Mutating a minibinder against a Nostoc calcium-binding protein

Our target is a calcium-binding protein from an unclassified Nostoc.

Target sequence: MAFIFGGTSADNLSGTSANDTIVGWAVDGNANSTSGNDTLNGAVGNDSLAGGTLNDSLIGGDGDDTLDGGTGNDTLIGSAGIDIFKGSQGNDSINGGDGIDSADYSQLNQTITLSGVGTIQKAGGLGQDTLFKVEKIIANANVANNTIDASQSLFGWGIYHC

Starting minibinder: EKSMVYKFVDNKGNIAKIKVKLDGDDIKAKYKFKKAGDDDDEELSVDDFKKKLEKMGAKNVEVTVDKKKKEVKVKLTGNLTLIREN

Modelled complex:
């Protein structure tokens, strides 16, 4: 298991074939520290990736990975395996890839609305996520009005009159 | 035919689900419940679906089905995990 730190500017970080932890911020920082637009790749193994601030690109790789984009507009790709994506602030693009993947919004204190096949609107100005190949969505159970809006899940729009 | 299933699962493993499909031009919803450990689903009315969700820990459950506007919405407060099937 490796623990890999970035810095205060944009970093390109890669894991090993072991179960790694990769964070975009410096060793004496935290998830809120200045970390730059980072690229994190877990490679092989069951990895934990956290981007930090700003717009990050996270790739889980093979194995069962946990990806936390942090704040900013992040791109998260699970690839193969059973992957977990932690919901966060920003407009995030999430691709689960192969396997049964989860988007976990239970850490937010805000209402979510699932619209159509993969749009998550987060209340409180937290933004909107686009989900592709994500099977499970976990809401915060203590937040009111979490919504499934299935209205558009089966249709293109159109008017047909005979 | 296109359909979509949304499952609500509580911490005991009970499953309430809503299946949304087209029947001709109309959008339709069906509601089912599976008690944890059981093999079979029980088909429900919309009112019984709401009651099951409430028994599973949900609050303020609202289900909207408007065939003409093609609207199907489930809104709630609760400790439930949503599972979407394609």

Every structure and outcome here comes from prediction, not measurement.

1. For binding to the target, the binder mutation T81→N is predicted to be neutral. Position 81 lies in the binder's sixth strand, where threonine and asparagine alike only graze target I137 and I138, so there is probably little to gain or lose. The starting design remains our template, the best design so far and the one we mutate next.

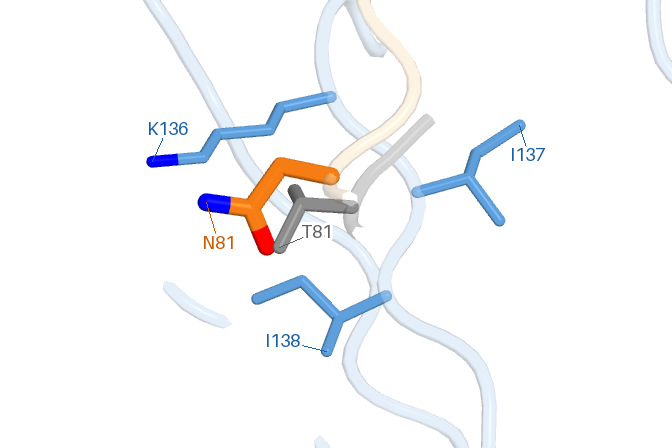
T81→N near target K136, I137 and I138, with the old side chain gray, the new one orange and target residues blue. The close-ups each come from a single predicted structure, whose polar contacts are dashed; the description keeps to bonds found in a majority of the models.

2. In terms of predicted binding, Y6→L with L82→I is a step backward from the template. In the template, Y6 on the first strand rests against target L114, I148 and A150, while L82 on the sixth touches target I137 and I148 and pairs with the I137 backbone. The variant cannot be placed reliably on the target, so we have no new contacts to explain the loss, and we keep neither mutation.

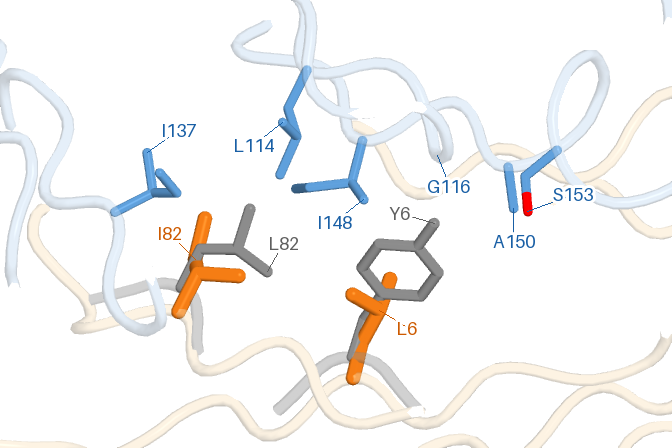
Y6→L and L82→I, with target L114, I137, I148 and A150.

3. The V72→L variant is predicted to bind about as well as the template. In the binder's fifth strand, leucine preserves valine's packing against target A150 and its backbone hydrogen bonds to A150 and S151. An added backbone pairing with S151 brings no evident benefit, and valine stays.

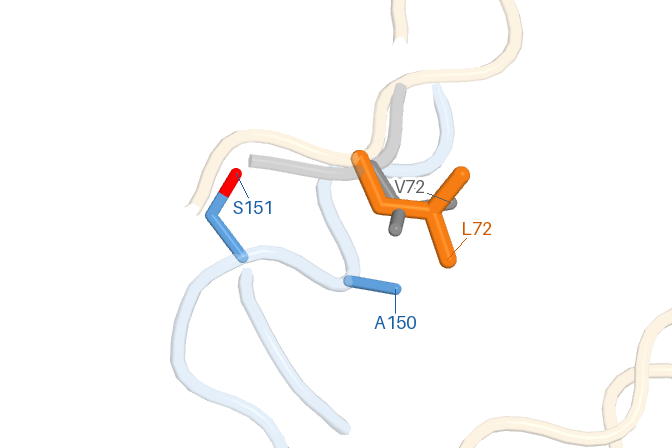
V72→L beside target A150 and S151.

4. Set against the template, L22→V with R84→K is computed to match it. On the second strand, valine meets target L154 and F155 just as leucine does. In the binder's tail, lysine retains arginine's contacts with target V117 and E135, adds hydrogen bonds to the V117 and V134 backbones, and reaches I137. Binder M4 and V72 also pick up target L154. The extra contacts bring no clear gain, and the template stands.

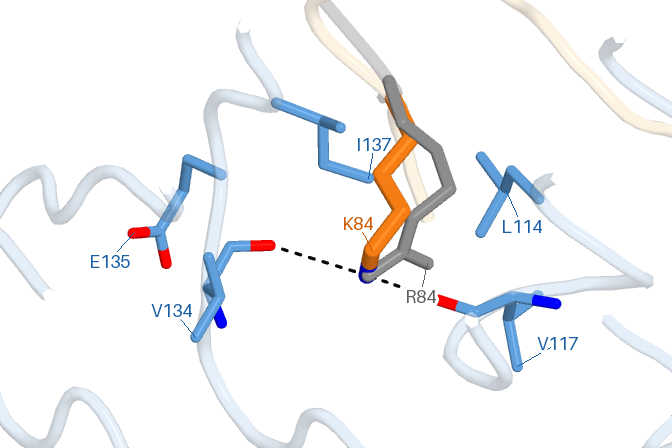
R84→K among target V117, V134, E135 and I137.

5. For binding to the target, M4→E with L82→W is predicted to be beneficial. On the first strand, methionine only skims the target, whereas glutamate hydrogen-bonds to its S153 and leans on its L154, which binder V72 now touches too. Tryptophan keeps leucine's contacts with target I137 and I148 and extends to I112, L114, A139, N146 and T147. Its broad ring plausibly fills this largely hydrophobic patch better, although we cannot divide the credit. Both mutations enter the template.

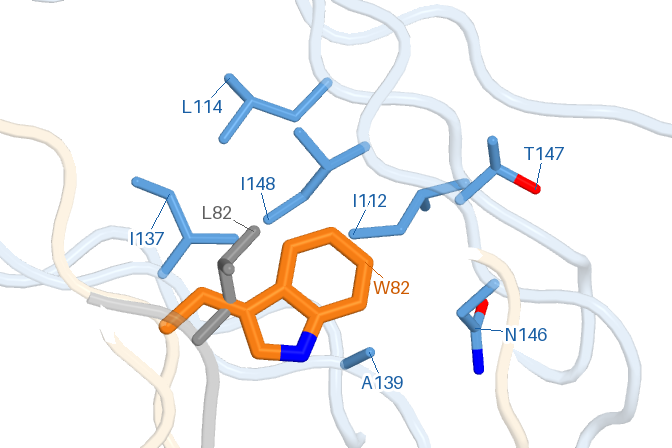
L82→W with target I112, L114, I137, A139 and N146 through I148.

6. In terms of modelled binding, L44→I with W82→L is a step backward. Loop position 44 has no lasting contact with the target in either form. At 82, leucine holds the backbone bond to target I137, but its packing shrinks to L114 and I148. That points to the lost ring as the likelier cause, and we adopt neither change.

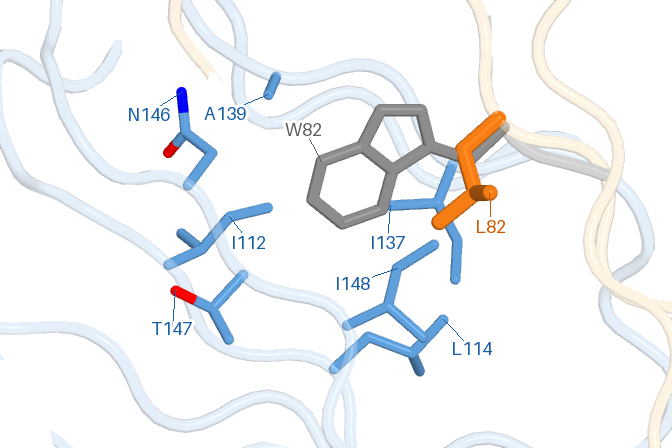
W82→L with target I112, L114, I137 and I148.

7. The V72→L variant of the present template is predicted to bind worse. The backbone bonds to target A150 and S151 survive, but the side chain loses target L154. Binder K2 also loses L154, binder E4 its hydrogen bond to target S153, and binder I27 its contact with target F155. A mutation that is neutral in the starting design thus seems to unsettle its neighbors here, so we keep valine.

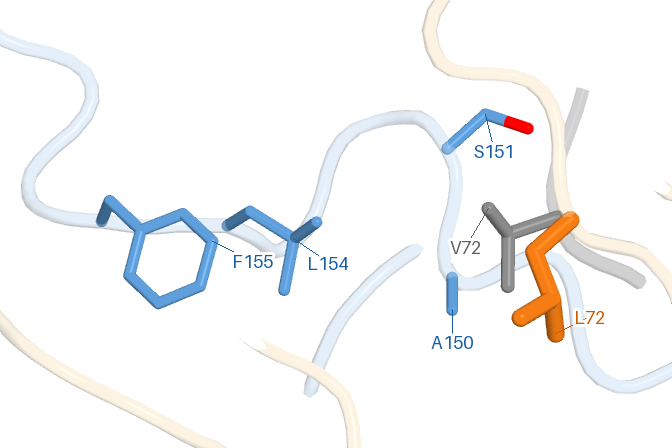
V72→L beside target A150, S151, L154 and F155.

8. Compared with the template, E71→N is expected to underperform. Glutamate, in the fifth strand, hardly meets target S151 and F155, while asparagine hydrogen-bonds to S151, and binder V20 gains target A150. However, binder V72 gives up its packing on A150 and its bond to S151, and binder E4 slips off target L154. The new bond may cost more than it returns, and E71 stays.

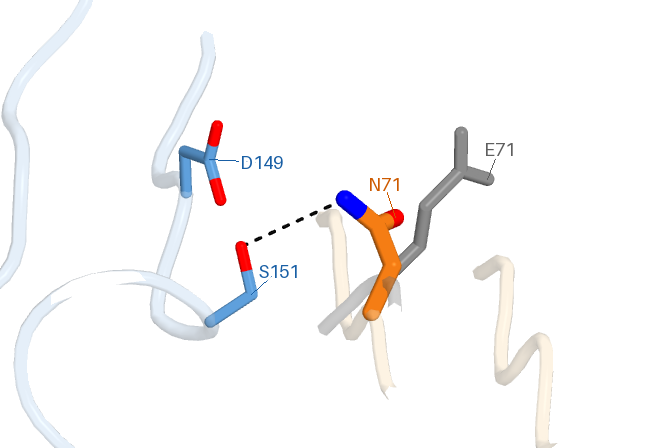
E71→N near target D149 and S151.

9. For binding to the target, L76→G with W82→V is predicted to be severely detrimental. Glycine in the fifth strand still pairs with the backbone of target N146 and adds N145. Valine still bonds to the backbone of target I137, but packs against I148 alone. Backbone pairing apparently cannot replace the ring's coverage, and flexible glycine may also loosen the strand. We discard both.

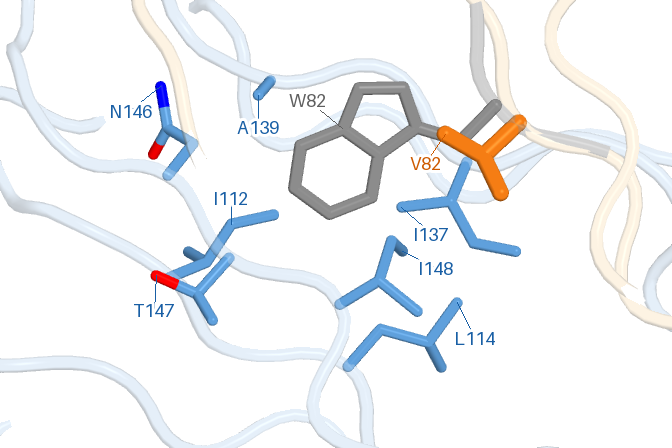
W82→V with target I112, L114, I137 and I148.

10. In terms of predicted binding, K73→L is a large step backward. This fifth-strand lysine lies against target D149; leucine touches both D149 and T147, while binder E4 loses target L154. A reasonable inference is that a positive charge suits the acidic aspartate better than a hydrocarbon does. The template keeps K73.

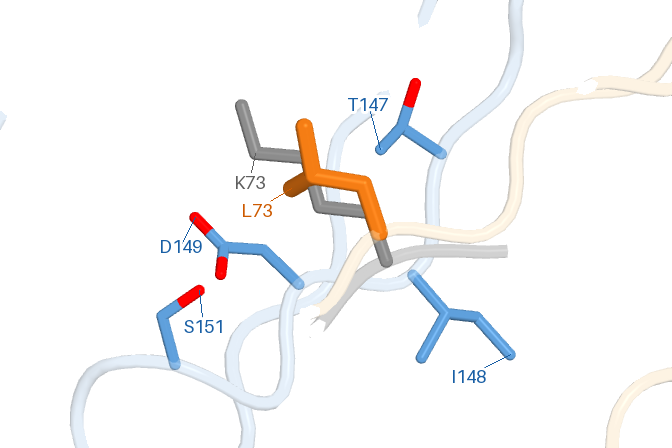
K73→L beside target T147, I148, D149 and S151.

11. The V72→I variant is predicted to bind worse than the template. Isoleucine maintains valine's backbone bonds and its packing against target A150 and L154, and adds F155, while binder R84 gains target V117. These contacts do not explain the decline, and holding on to L154 is evidently not enough. Valine stays.

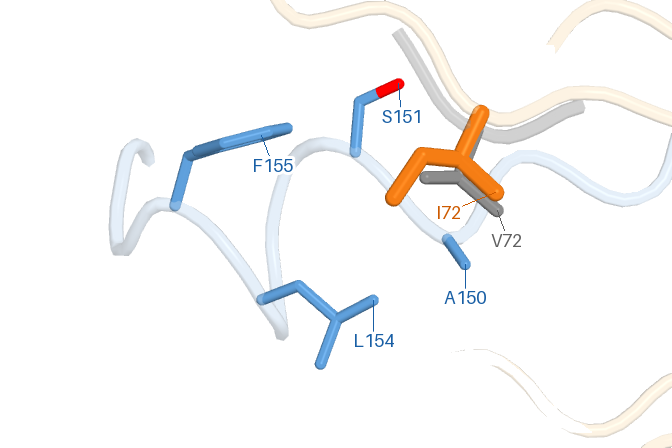
V72→I beside target A150, S151, L154 and F155.

12. Against the template, K70→L with K73→R is computed to fall far short. In the template these fifth-strand lysines touch target F155 and D149, respectively, but the variant gives no trustworthy arrangement to inspect. Arginine preserves the charge at 73, so either shape matters there too or the change at 70 does the damage. We retain both lysines.

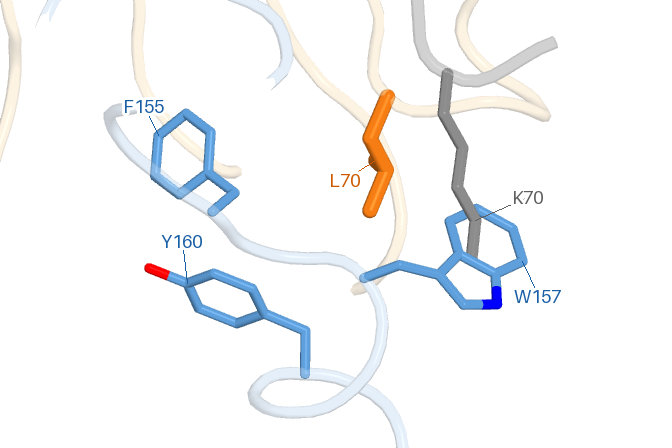
K70→L near target F155, W157 and Y160.

13. For binding to the target, R84→I is predicted to be beneficial. Both residues pair with the backbone of target E135 and touch L114, but isoleucine also settles against V117 and I137. Binder Y6 gains packing and a hydrogen bond at the backbone of target G116. A compact, nonpolar side chain probably suits this hydrophobic surface better than a long, charged one. I84 joins the template.

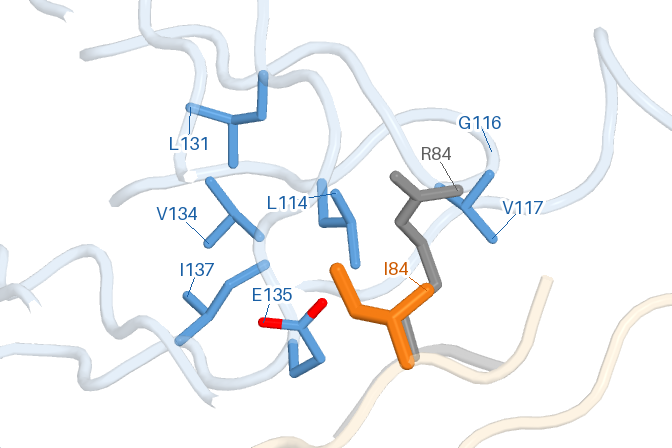
R84→I among target L114, G116, V117, E135 and I137.

14. In terms of expected binding, K73→W with T77→I is a major setback. The template's K73 meets target D149, and its loop residue T77 rests on target A144 and hydrogen-bonds to the N145 backbone. Making both side chains hydrophobic may suit these polar partners poorly, but without a dependable model of the complex that remains a guess. Neither is carried forward.

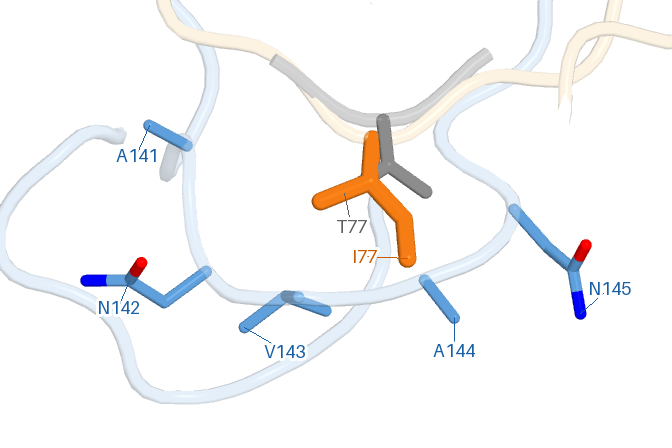
T77→I beside target A141 through N145.

15. The variant combining V72→M and E85→K is predicted to bind better. Methionine keeps valine's contacts with target A150, S151 and L154 and adds backbone pairing with S151, though it loses F155, and binder E4 loses L154. In the tail, position 85 only brushes target V117 either way. Flexible, unbranched methionine may fit more easily than leucine or isoleucine, but the charge reversal at 85 could also contribute. Both enter the template.

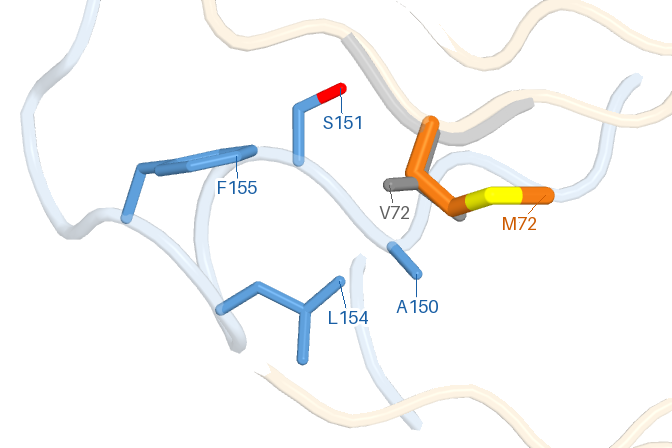
V72→M beside target A150, S151, L154 and F155.

Our best design therefore carries M4→E, V72→M, L82→W, R84→I and E85→K. It is predicted to bind far better than the starting design, and its interface is modelled with confidence.

Final sequence: EKSEVYKFVDNKGNIAKIKVKLDGDDIKAKYKFKKAGDDDDEELSVDDFKKKLEKMGAKNVEVTVDKKKKEMKVKLTGNLTWIIKN

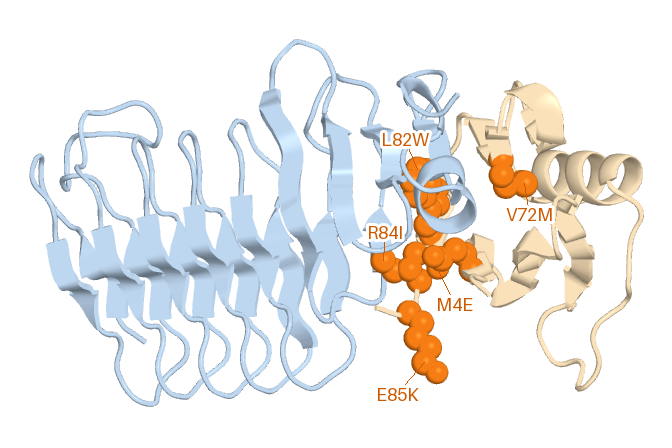
The final complex, with the target pale blue, the binder pale orange and side chains that differ from the start as orange spheres.

So what does this target want? The predictions favor a framework of backbone hydrogen bonds, joining binder positions 72, 74 and 76 to target A150, I148 and N146, and binder 82 and 84 to target I137 and E135. On that framework they favor a large aromatic at 82 and a compact hydrophobic residue at 84, which together with binder Y6 cover the patch around target L114, V117, I137 and I148.

Along the target's helix, they favor methionine at binder 72 and a hydrogen-bonding glutamate at 4, though each is seen only alongside another mutation. They also favor keeping lysine at 73, opposite target D149, and, less certainly, a small polar residue at 77. They argue against shrinking 82, making 73 hydrophobic, placing leucine or isoleucine at 72, and gaining a hydrogen bond at 71 at the expense of neighboring contacts.